# Eighteen-letter shorthand aside: reading a minibinder's interface with HPr

The starting design is a 78-residue minibinder that lays two helices against the phosphocarrier protein HPr from Entomospira. Structures and outcomes alike are computed rather than measured, with each effect inferred by comparing predicted interfaces.

Target: MISKTITITSPIGLHSRLAAGFVEQAKRFHSEIKMQRGEIFCNAKEFLKVLKLSVTQDSQVTLWVEGDDEEDALAQLSHYLETLTDQEIPMLDDDEAALLLQNAKKS

Starting design: PPSDAAIMAQRYRDENAFLRGQIRKVEAAKGEISPEEYEEDLRVLRRHIRMDLLFEALYSEVARQVAELRAKRRGAAQ

The predicted pose of the binder on its target:
Amino acid sequence: MISKTITITSPIGLHSRLAAGFVEQAKRFHSEIKMQRGEIFCNAKEFLKVLKLSVTQDSQVTLWVEGDDEEDALAQLSHYLETLTDQEIPMLDDDEAALLLQNAKKS
Amino acid sequence: PPSDAAIMAQRYRDENAFLRGQIRKVEAAKGEISPEEYEEDLRVLRRHIRMDLLFEALYSEVARQVAELRAKRRGAAQ
Repeated sequence: MISKTITITSPIGLHSRLAAGFVEQAKRFHSEIKMQRGEIFCNAKEFLKVLKLSVTQDSQVTLWVEGDDEEDALAQLSHYLETLTDQEIPMLDDDEAALLLQNAKKS
Repeated sequence: PPSDAAIMAQRYRDENAFLRGQIRKVEAAKGEISPEEYEEDLRVLRRHIRMDLLFEALYSEVARQVAELRAKRRGAAQ
């Protein structure tokens, strides 16, 4: 059994589409995979359990992996978590960012 | 090409559709988990759907405003 701790840098954390993608990737491996946030553990192959972990920006998440493909699973799944920002949120230009801030204040 | 804000709005619409699919799966499995877990699962999914609707609306309005701003800048440069 091997493990790695990842600090989540994405501003939206592991929100539902990202969590779904993570779970789909985890299901491709034969290893048992557990995802831990603080004292809470879940099976990383169960979408709702992963979603209910409530991983937010700056959360520390530990992957625990055990099985025949554990090294490949840990490497690919940790990479997924380390690159969340590149996956979901394009950089807004200055005009878009200013308008987003202005519109967010109205709500 | 669509603005980055328009791309984000579309991503939240797609996620909303995905979450509605997840709700249908939970509803189809009613009785296979405790009533408490059933209601908790639906509550979590509905909360994310509400968040997605808010973000989609926000990015859609930003996309509209950016398109207007860029059109005004193009007209002023001529």

The binder's first helix covers the target's Ser16, Arg17 and Phe47, and its N-terminal end hydrogen-bonds to target Glu96. The second helix runs from the target's Leu48, Lys49, Leu51 and Lys52 to its Leu99, Leu100 and Asn103, ending in salt bridges to target Asp93 and Asp95. Every edit is made to the binder, and every step starts from the running best.

## 1. Positions 4 and 15

What happens when D4G and E15D are made together? Predicted affinity is higher, and this becomes the running best. In the binder's first helix, Gly4 keeps a backbone hydrogen bond to target Glu96 while shedding a negative charge that probably repelled it, and Ser3 now bonds to that glutamate too. The shorter binder Asp15 keeps its hold on target Ser16 and adds a hydrogen bond to the Arg17 backbone. Either edit could be responsible.

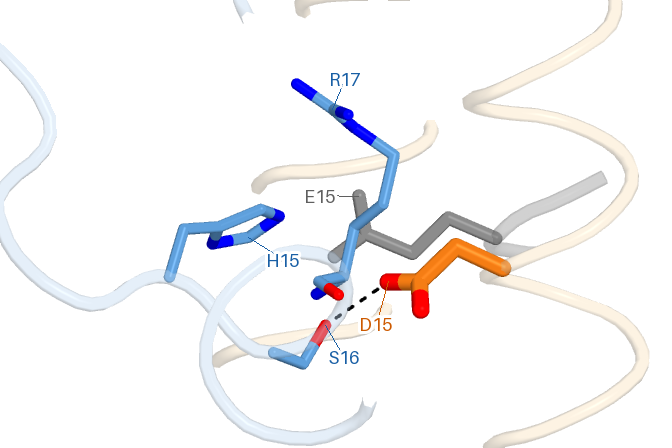
E15D beside target His15, Ser16 and Arg17, with the old side chain gray, the new one orange and target residues blue. Only one of the repeated predictions is pictured each time, with dashes for its possible hydrogen bonds; the text counts only contacts that most of the models share.

## 2. Positions 12, 41 and 51

How do Y12W, D41H and M51W fare? They are expected to hurt. Binder Trp12 rests more fully on target Ile12 and His15 than tyrosine did, but Trp51 loses methionine's contact with that histidine. Binder His41 still meets target Leu48 but gives up the salt bridge to Lys52, which binder Glu40 picks up. The losses seem to outweigh the gains.

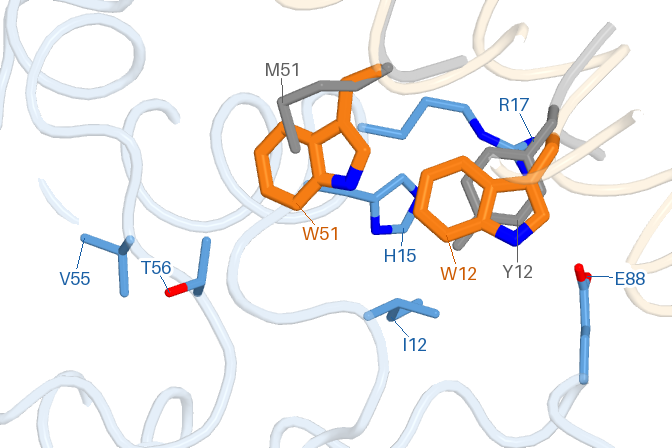
Y12W and M51W with target Ile12, His15, Arg17 and Glu88.

## 3. Positions 8, 51 and 52

What follows from M8G, M51A and D52F? The modelled interface deteriorates. Binder Met8 only grazed the target, though glycine may loosen its helix. In the second helix, Ala51 no longer reaches target His15, and Phe52 swaps a hydrogen bond to it for nonpolar contact. Binder Asp15 also trades its hydrogen bonds for a salt bridge to target Arg17.

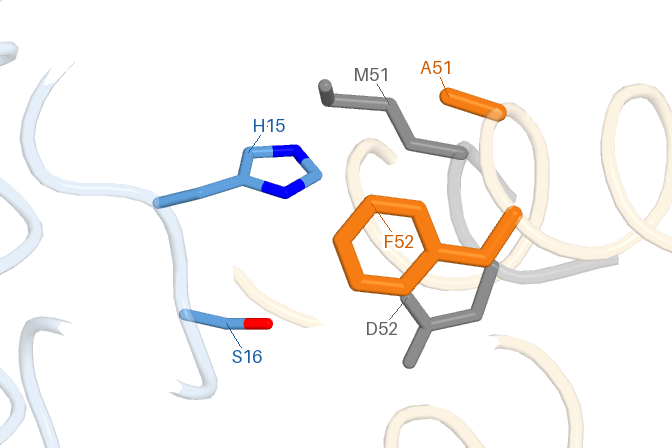
D52F and M51A with target His15 and Ser16.

## 4. Positions 19 and 44

Where do L19F and V44S lead? Predicted affinity is much lower. Binder Phe19 keeps leucine's contacts with target Ser16 and Phe47 and extends to Leu51, while Ser44 largely withdraws from target Leu51 and Lys52. A small polar group probably covers this greasy patch poorly, and the new ring may crowd it.

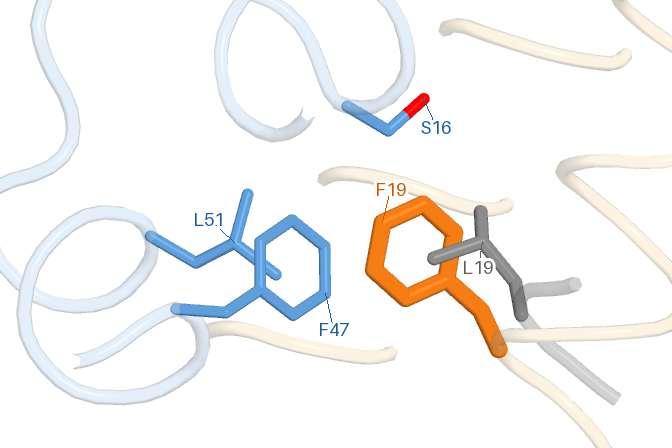
L19F with target Ser16, Phe47 and Leu51.

## 5. Positions 12 and 55

What is the effect of Y12L with F55A? The pair is predicted to diminish binding. Binder Leu12 loses tyrosine's light contact with target Ile12, His15 and Arg17, and Ala55 leaves target Ile12. The hydrogen bond from binder Asp52 to target His15 also goes. Removing both rings likely leaves this target loop underpacked.

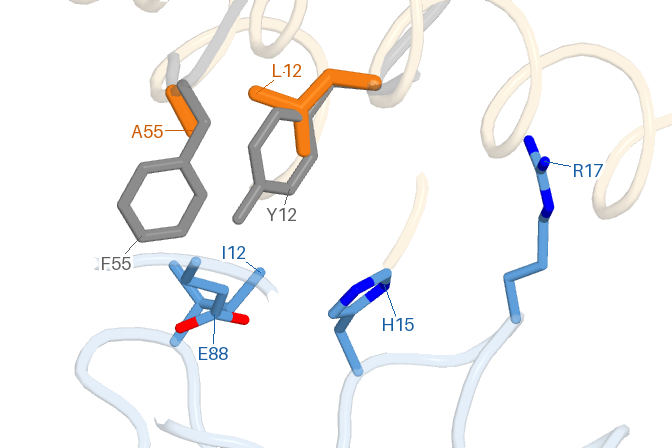
Y12L and F55A with target Ile12, His15, Arg17 and Glu88.

## 6. Positions 44, 45 and 55

How does the design respond to V44A, L45F and F55Y? These edits are expected to reduce affinity. Binder Phe45 spreads from target Leu48 onto Phe47 and Leu51, but Ala44 loses valine's packing and Tyr55 slips off target Ile12. Binder Glu37 also releases target Lys49. Broader contact at one position apparently cannot cover these losses.

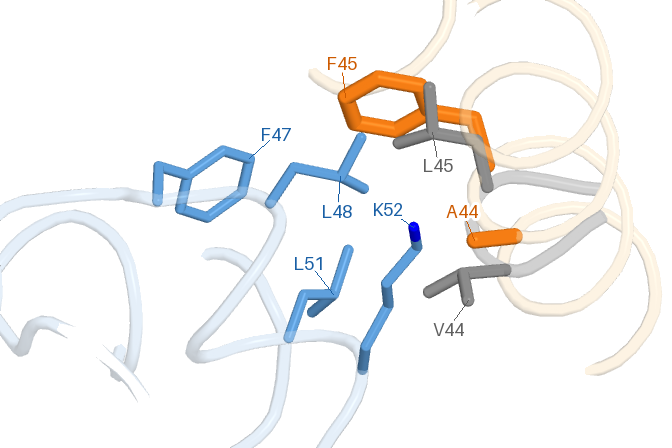
L45F and V44A with target Phe47, Leu48, Leu51 and Lys52.

## 7. Positions 41 and 70

What do D41W and R70L do? Predicted affinity falls. Binder Trp41 lies against target Leu48 and Lys49, but the salt bridge to Lys52 disappears, as does the one from binder Glu37 to Lys49. Binder Leu70 cannot replace arginine's pairing with target Asp93. Both ends of the second helix lose charge complementarity, a plausible cause.

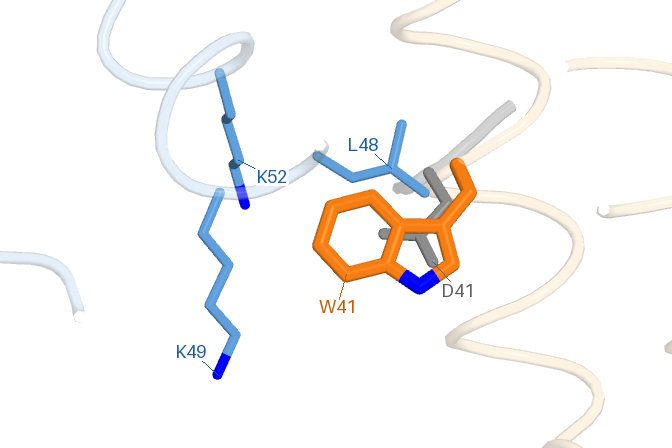
D41W with target Leu48, Lys49 and Lys52.

## 8. Positions 7 and 61

What comes of I7L and E61K? Predicted affinity is essentially unchanged, so the running best stays. Neither residue at binder position 7 touches the target consistently. Binder Lys61 packs against and hydrogen-bonds to target Asn103, which glutamate only brushed, yet the new bond brings no evident benefit.

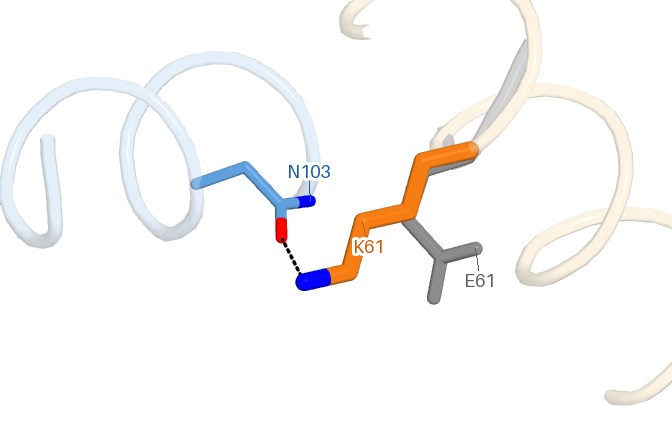
E61K with target Asn103.

## 9. Positions 15 and 61

How do D15E and E61I compare with the running best? They are expected to hurt. Binder Glu15 makes the same contacts with target Ser16 and Arg17 as aspartate, and Ile61 skims target Asn103 as glutamate did. The contacts do not explain this result.

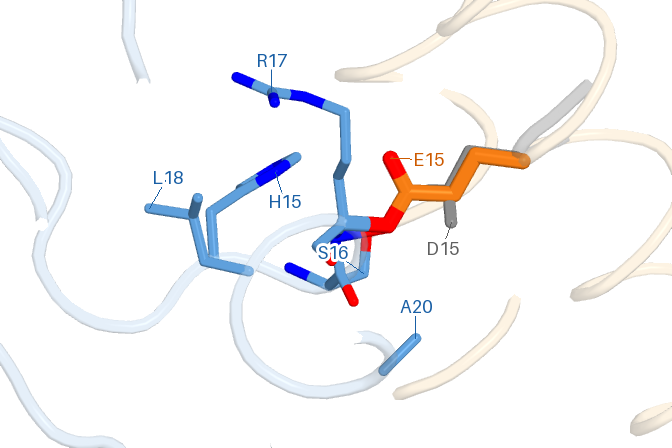
D15E with target His15, Ser16, Arg17 and Ala20.

## 10. Positions 45 and 73

What results from L45A and R73I? The modelled interface deteriorates. Binder Ala45 scarcely reaches target Leu48, and Ile73 forfeits arginine's salt bridge to target Asp95. Binder Asp41 switches from target Lys52 to Lys49 as Glu40 takes its place, but this reshuffling seems insufficient to compensate.

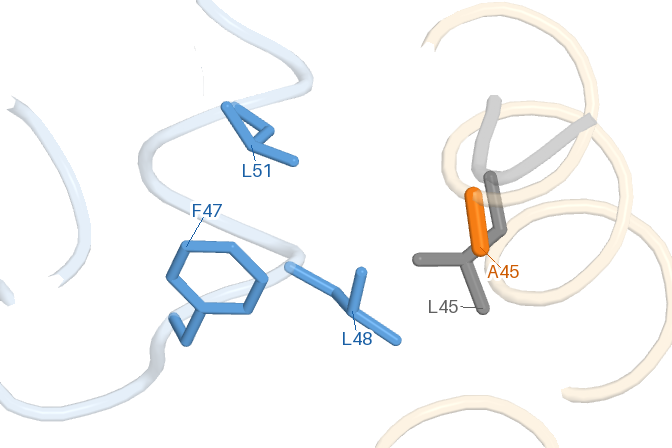
L45A with target Phe47, Leu48 and Leu51.

## 11. Positions 12, 51 and 65

How do Y12H, M51Y and Q65W play out? They are predicted to diminish binding sharply. Binder His12 retains only a glancing contact with target Arg17, while Tyr51 meets target His15 as methionine did. Binder Trp65 covers target Leu99 and Asn103 but lacks glutamine's hydrogen bond to the latter. That loss may contribute, though the contacts hardly account for so large a drop.

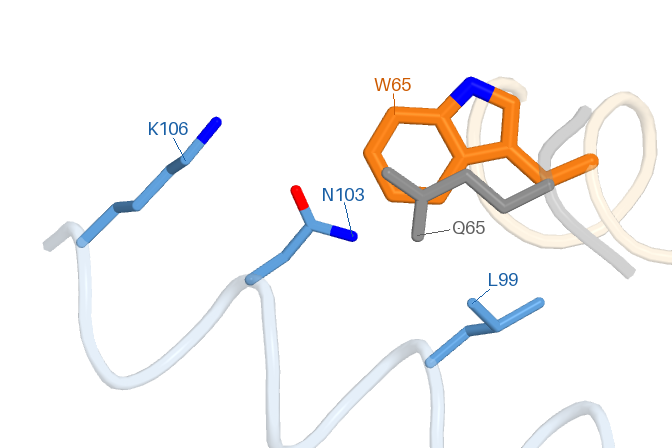
Q65W with target Leu99, Asn103 and Lys106.

## 12. Positions 18, 19 and 52

What happens with F18W, L19F and D52N? Predicted affinity is lower. Binder Trp18 keeps target Phe47 but loses Ala20, Phe19 again reaches target Leu51, and Asn52 preserves the hydrogen bond to target His15. Binder Gln22 comes away from target Phe47, suggesting that the larger rings disturb the fit around it.

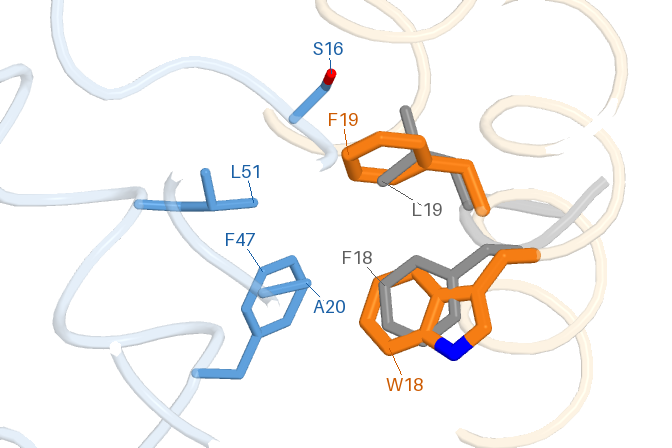
L19F and F18W with target Ser16, Ala20, Phe47 and Leu51.

## 13. Positions 45 and 51

What do L45Q and M51R bring? The modelled interface deteriorates badly. Binder Gln45 still touches target Leu48, and Arg51 replaces packing on target His15 with a hydrogen bond. Both edits put polar groups where nonpolar ones sat, and the cost of pulling them out of water may exceed any gain.

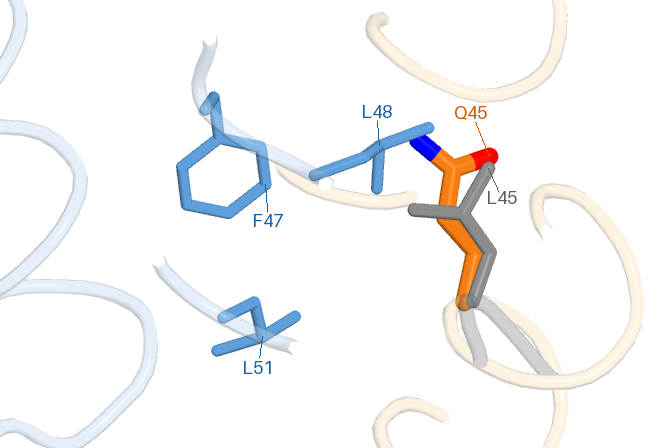
L45Q with target Phe47, Leu48 and Leu51.

## 14. Positions 15, 25 and 61

Where do D15M, K25E and E61K leave the design? They are expected to enhance affinity, and all three carry forward. Binder Met15 gives up aspartate's hydrogen bonds but stretches across target Ser16, Arg17, Ala20 and Phe47, while binder Asp52 now bonds to Ser16. Binder position 25 stays clear of the target, and Lys61 again bonds to target Asn103. Since E61K showed no benefit in step 8, methionine's wider nonpolar coverage is the likeliest explanation, although it is not isolated.

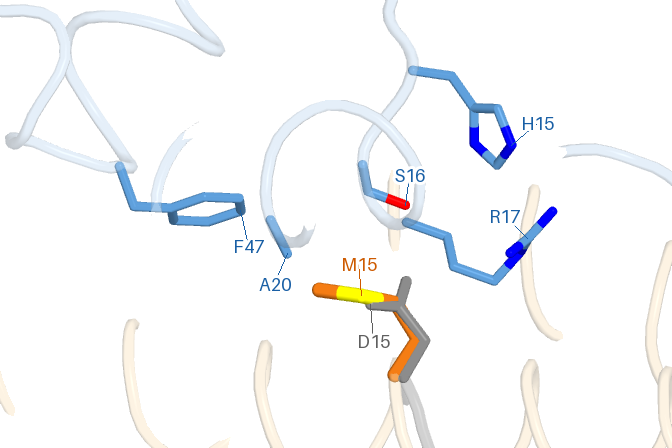
D15M with target His15, Ser16, Arg17, Ala20 and Phe47.

## 15. Positions 8, 11 and 52

What is the outcome of M8N, R11Y and D52L? They are expected to hurt considerably. Binder Asn8 exchanges packing on target Pro90 for a bond to its backbone and contact with Ile89. Binder Tyr11 removes a positive charge near target Arg17 and leans on it. Binder Leu52, however, cannot hydrogen-bond to target Ser16, and stranding that hydroxyl may be costly.

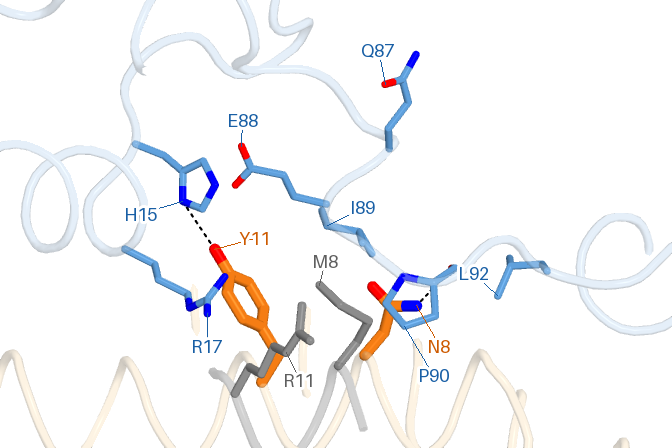
M8N and R11Y with target Arg17, Glu88, Ile89 and Pro90.

## 16. Positions 11 and 47

How do R11E and R47A fare? The pair is predicted to boost binding and becomes the running best. In the binder's first helix, Glu11 turns a like-charge encounter with target Arg17 into a salt bridge. Binder position 47 has no lasting target contact before or after, so the charge reversal is the more plausible cause.

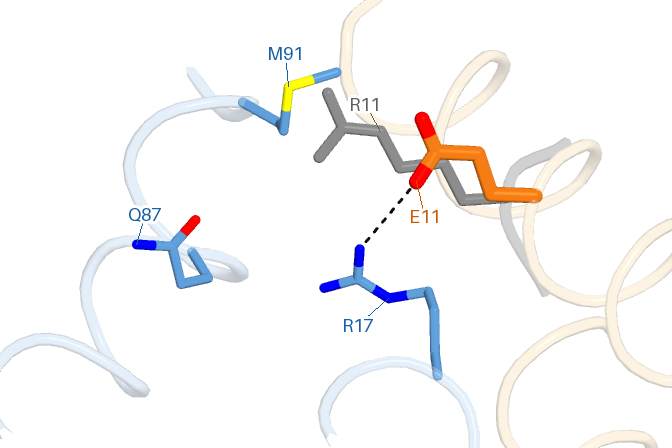
R11E with target Arg17, Gln87 and Met91.

## 17. Positions 19 and 59

What follows from L19I and Y59E? Predicted affinity is far lower, and the binder can no longer be placed reliably, so its new contacts are unknown. Binder Leu19 had rested on target Ser16 and Phe47, while Tyr59 hydrogen-bonded to target Glu88 and packed against Leu92 and Leu100. Glutamate would plausibly suit neither that acid nor those leucines, and isoleucine's branching may also fit poorly.

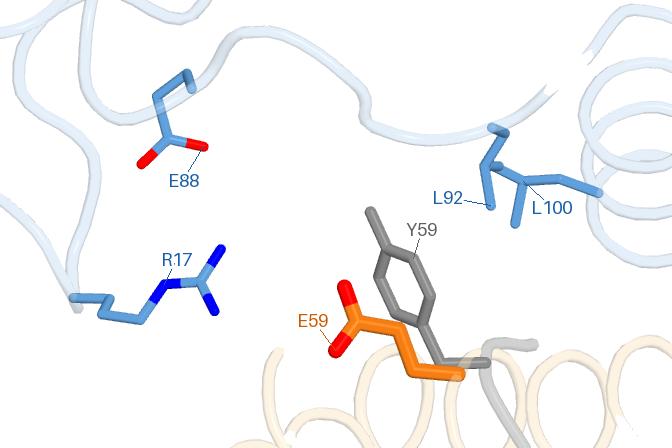
Y59E with target Arg17, Glu88, Leu92 and Leu100.

## 18. Positions 7 and 45

What do I7P and L45M do? They are expected to reduce affinity. Binder Met45 meets target Leu48 as leucine did, but Pro7 loses isoleucine's contact with target Met91. The binder's Ser3 and Gly4 release target Glu96, and its backbone bonds to Met91 instead. Proline probably distorts the start of the helix.

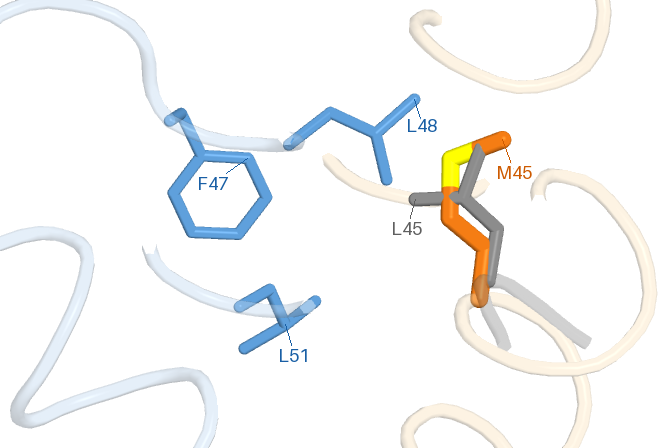
L45M with target Phe47, Leu48 and Leu51.

## What this target wants

The overall best comes from step 16 and carries D4G, R11E, E15M, K25E, R47A and E61K. Its interface is confidently modelled, and its predicted affinity is much higher than at the start.

Final design: PPSGAAIMAQEYRDMNAFLRGQIREVEAAKGEISPEEYEEDLRVLRAHIRMDLLFEALYSKVARQVAELRAKRRGAAQ

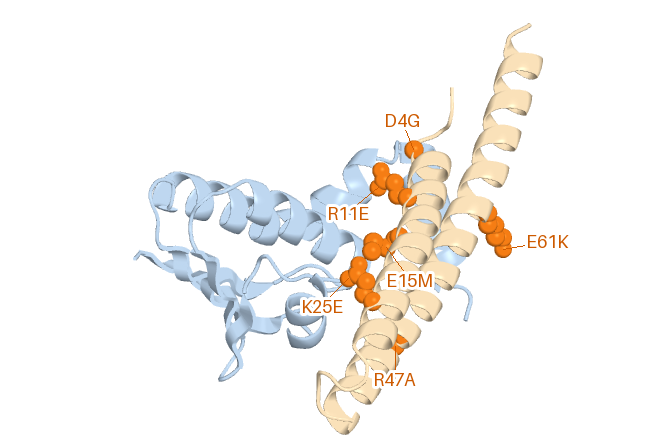
The final complex, with the target pale blue, the binder pale orange and side chains that differ from the start as orange spheres.

The predictions favor a nonpolar center: binder Met15, Phe18 and Leu19 around target Phe47, with Val44 and Leu45 on target Leu51 and Leu48. Near the target's Ile12 and His15, they favor keeping binder Tyr12, Met51 and Phe55, with Asp52 hydrogen-bonding to target His15 and Ser16. Farther along, binder Tyr59 offers a ring to target Leu92 and Leu100 and a hydroxyl to Glu88, while Gln65 bonds to target Asn103.

Around this center, the predictions favor matched charges: binder acids at 11, 37 and 41 facing target Arg17, Lys49 and Lys52, and arginines at 70 and 73 facing target Asp93 and Asp95. Because edits came in groups, these preferences remain inferences. They argue against like charges beside target Arg17 or Glu96, small or polar replacements in the nonpolar center, bulky rings that displace salt bridges or hydrogen bonds, and proline inside the first helix.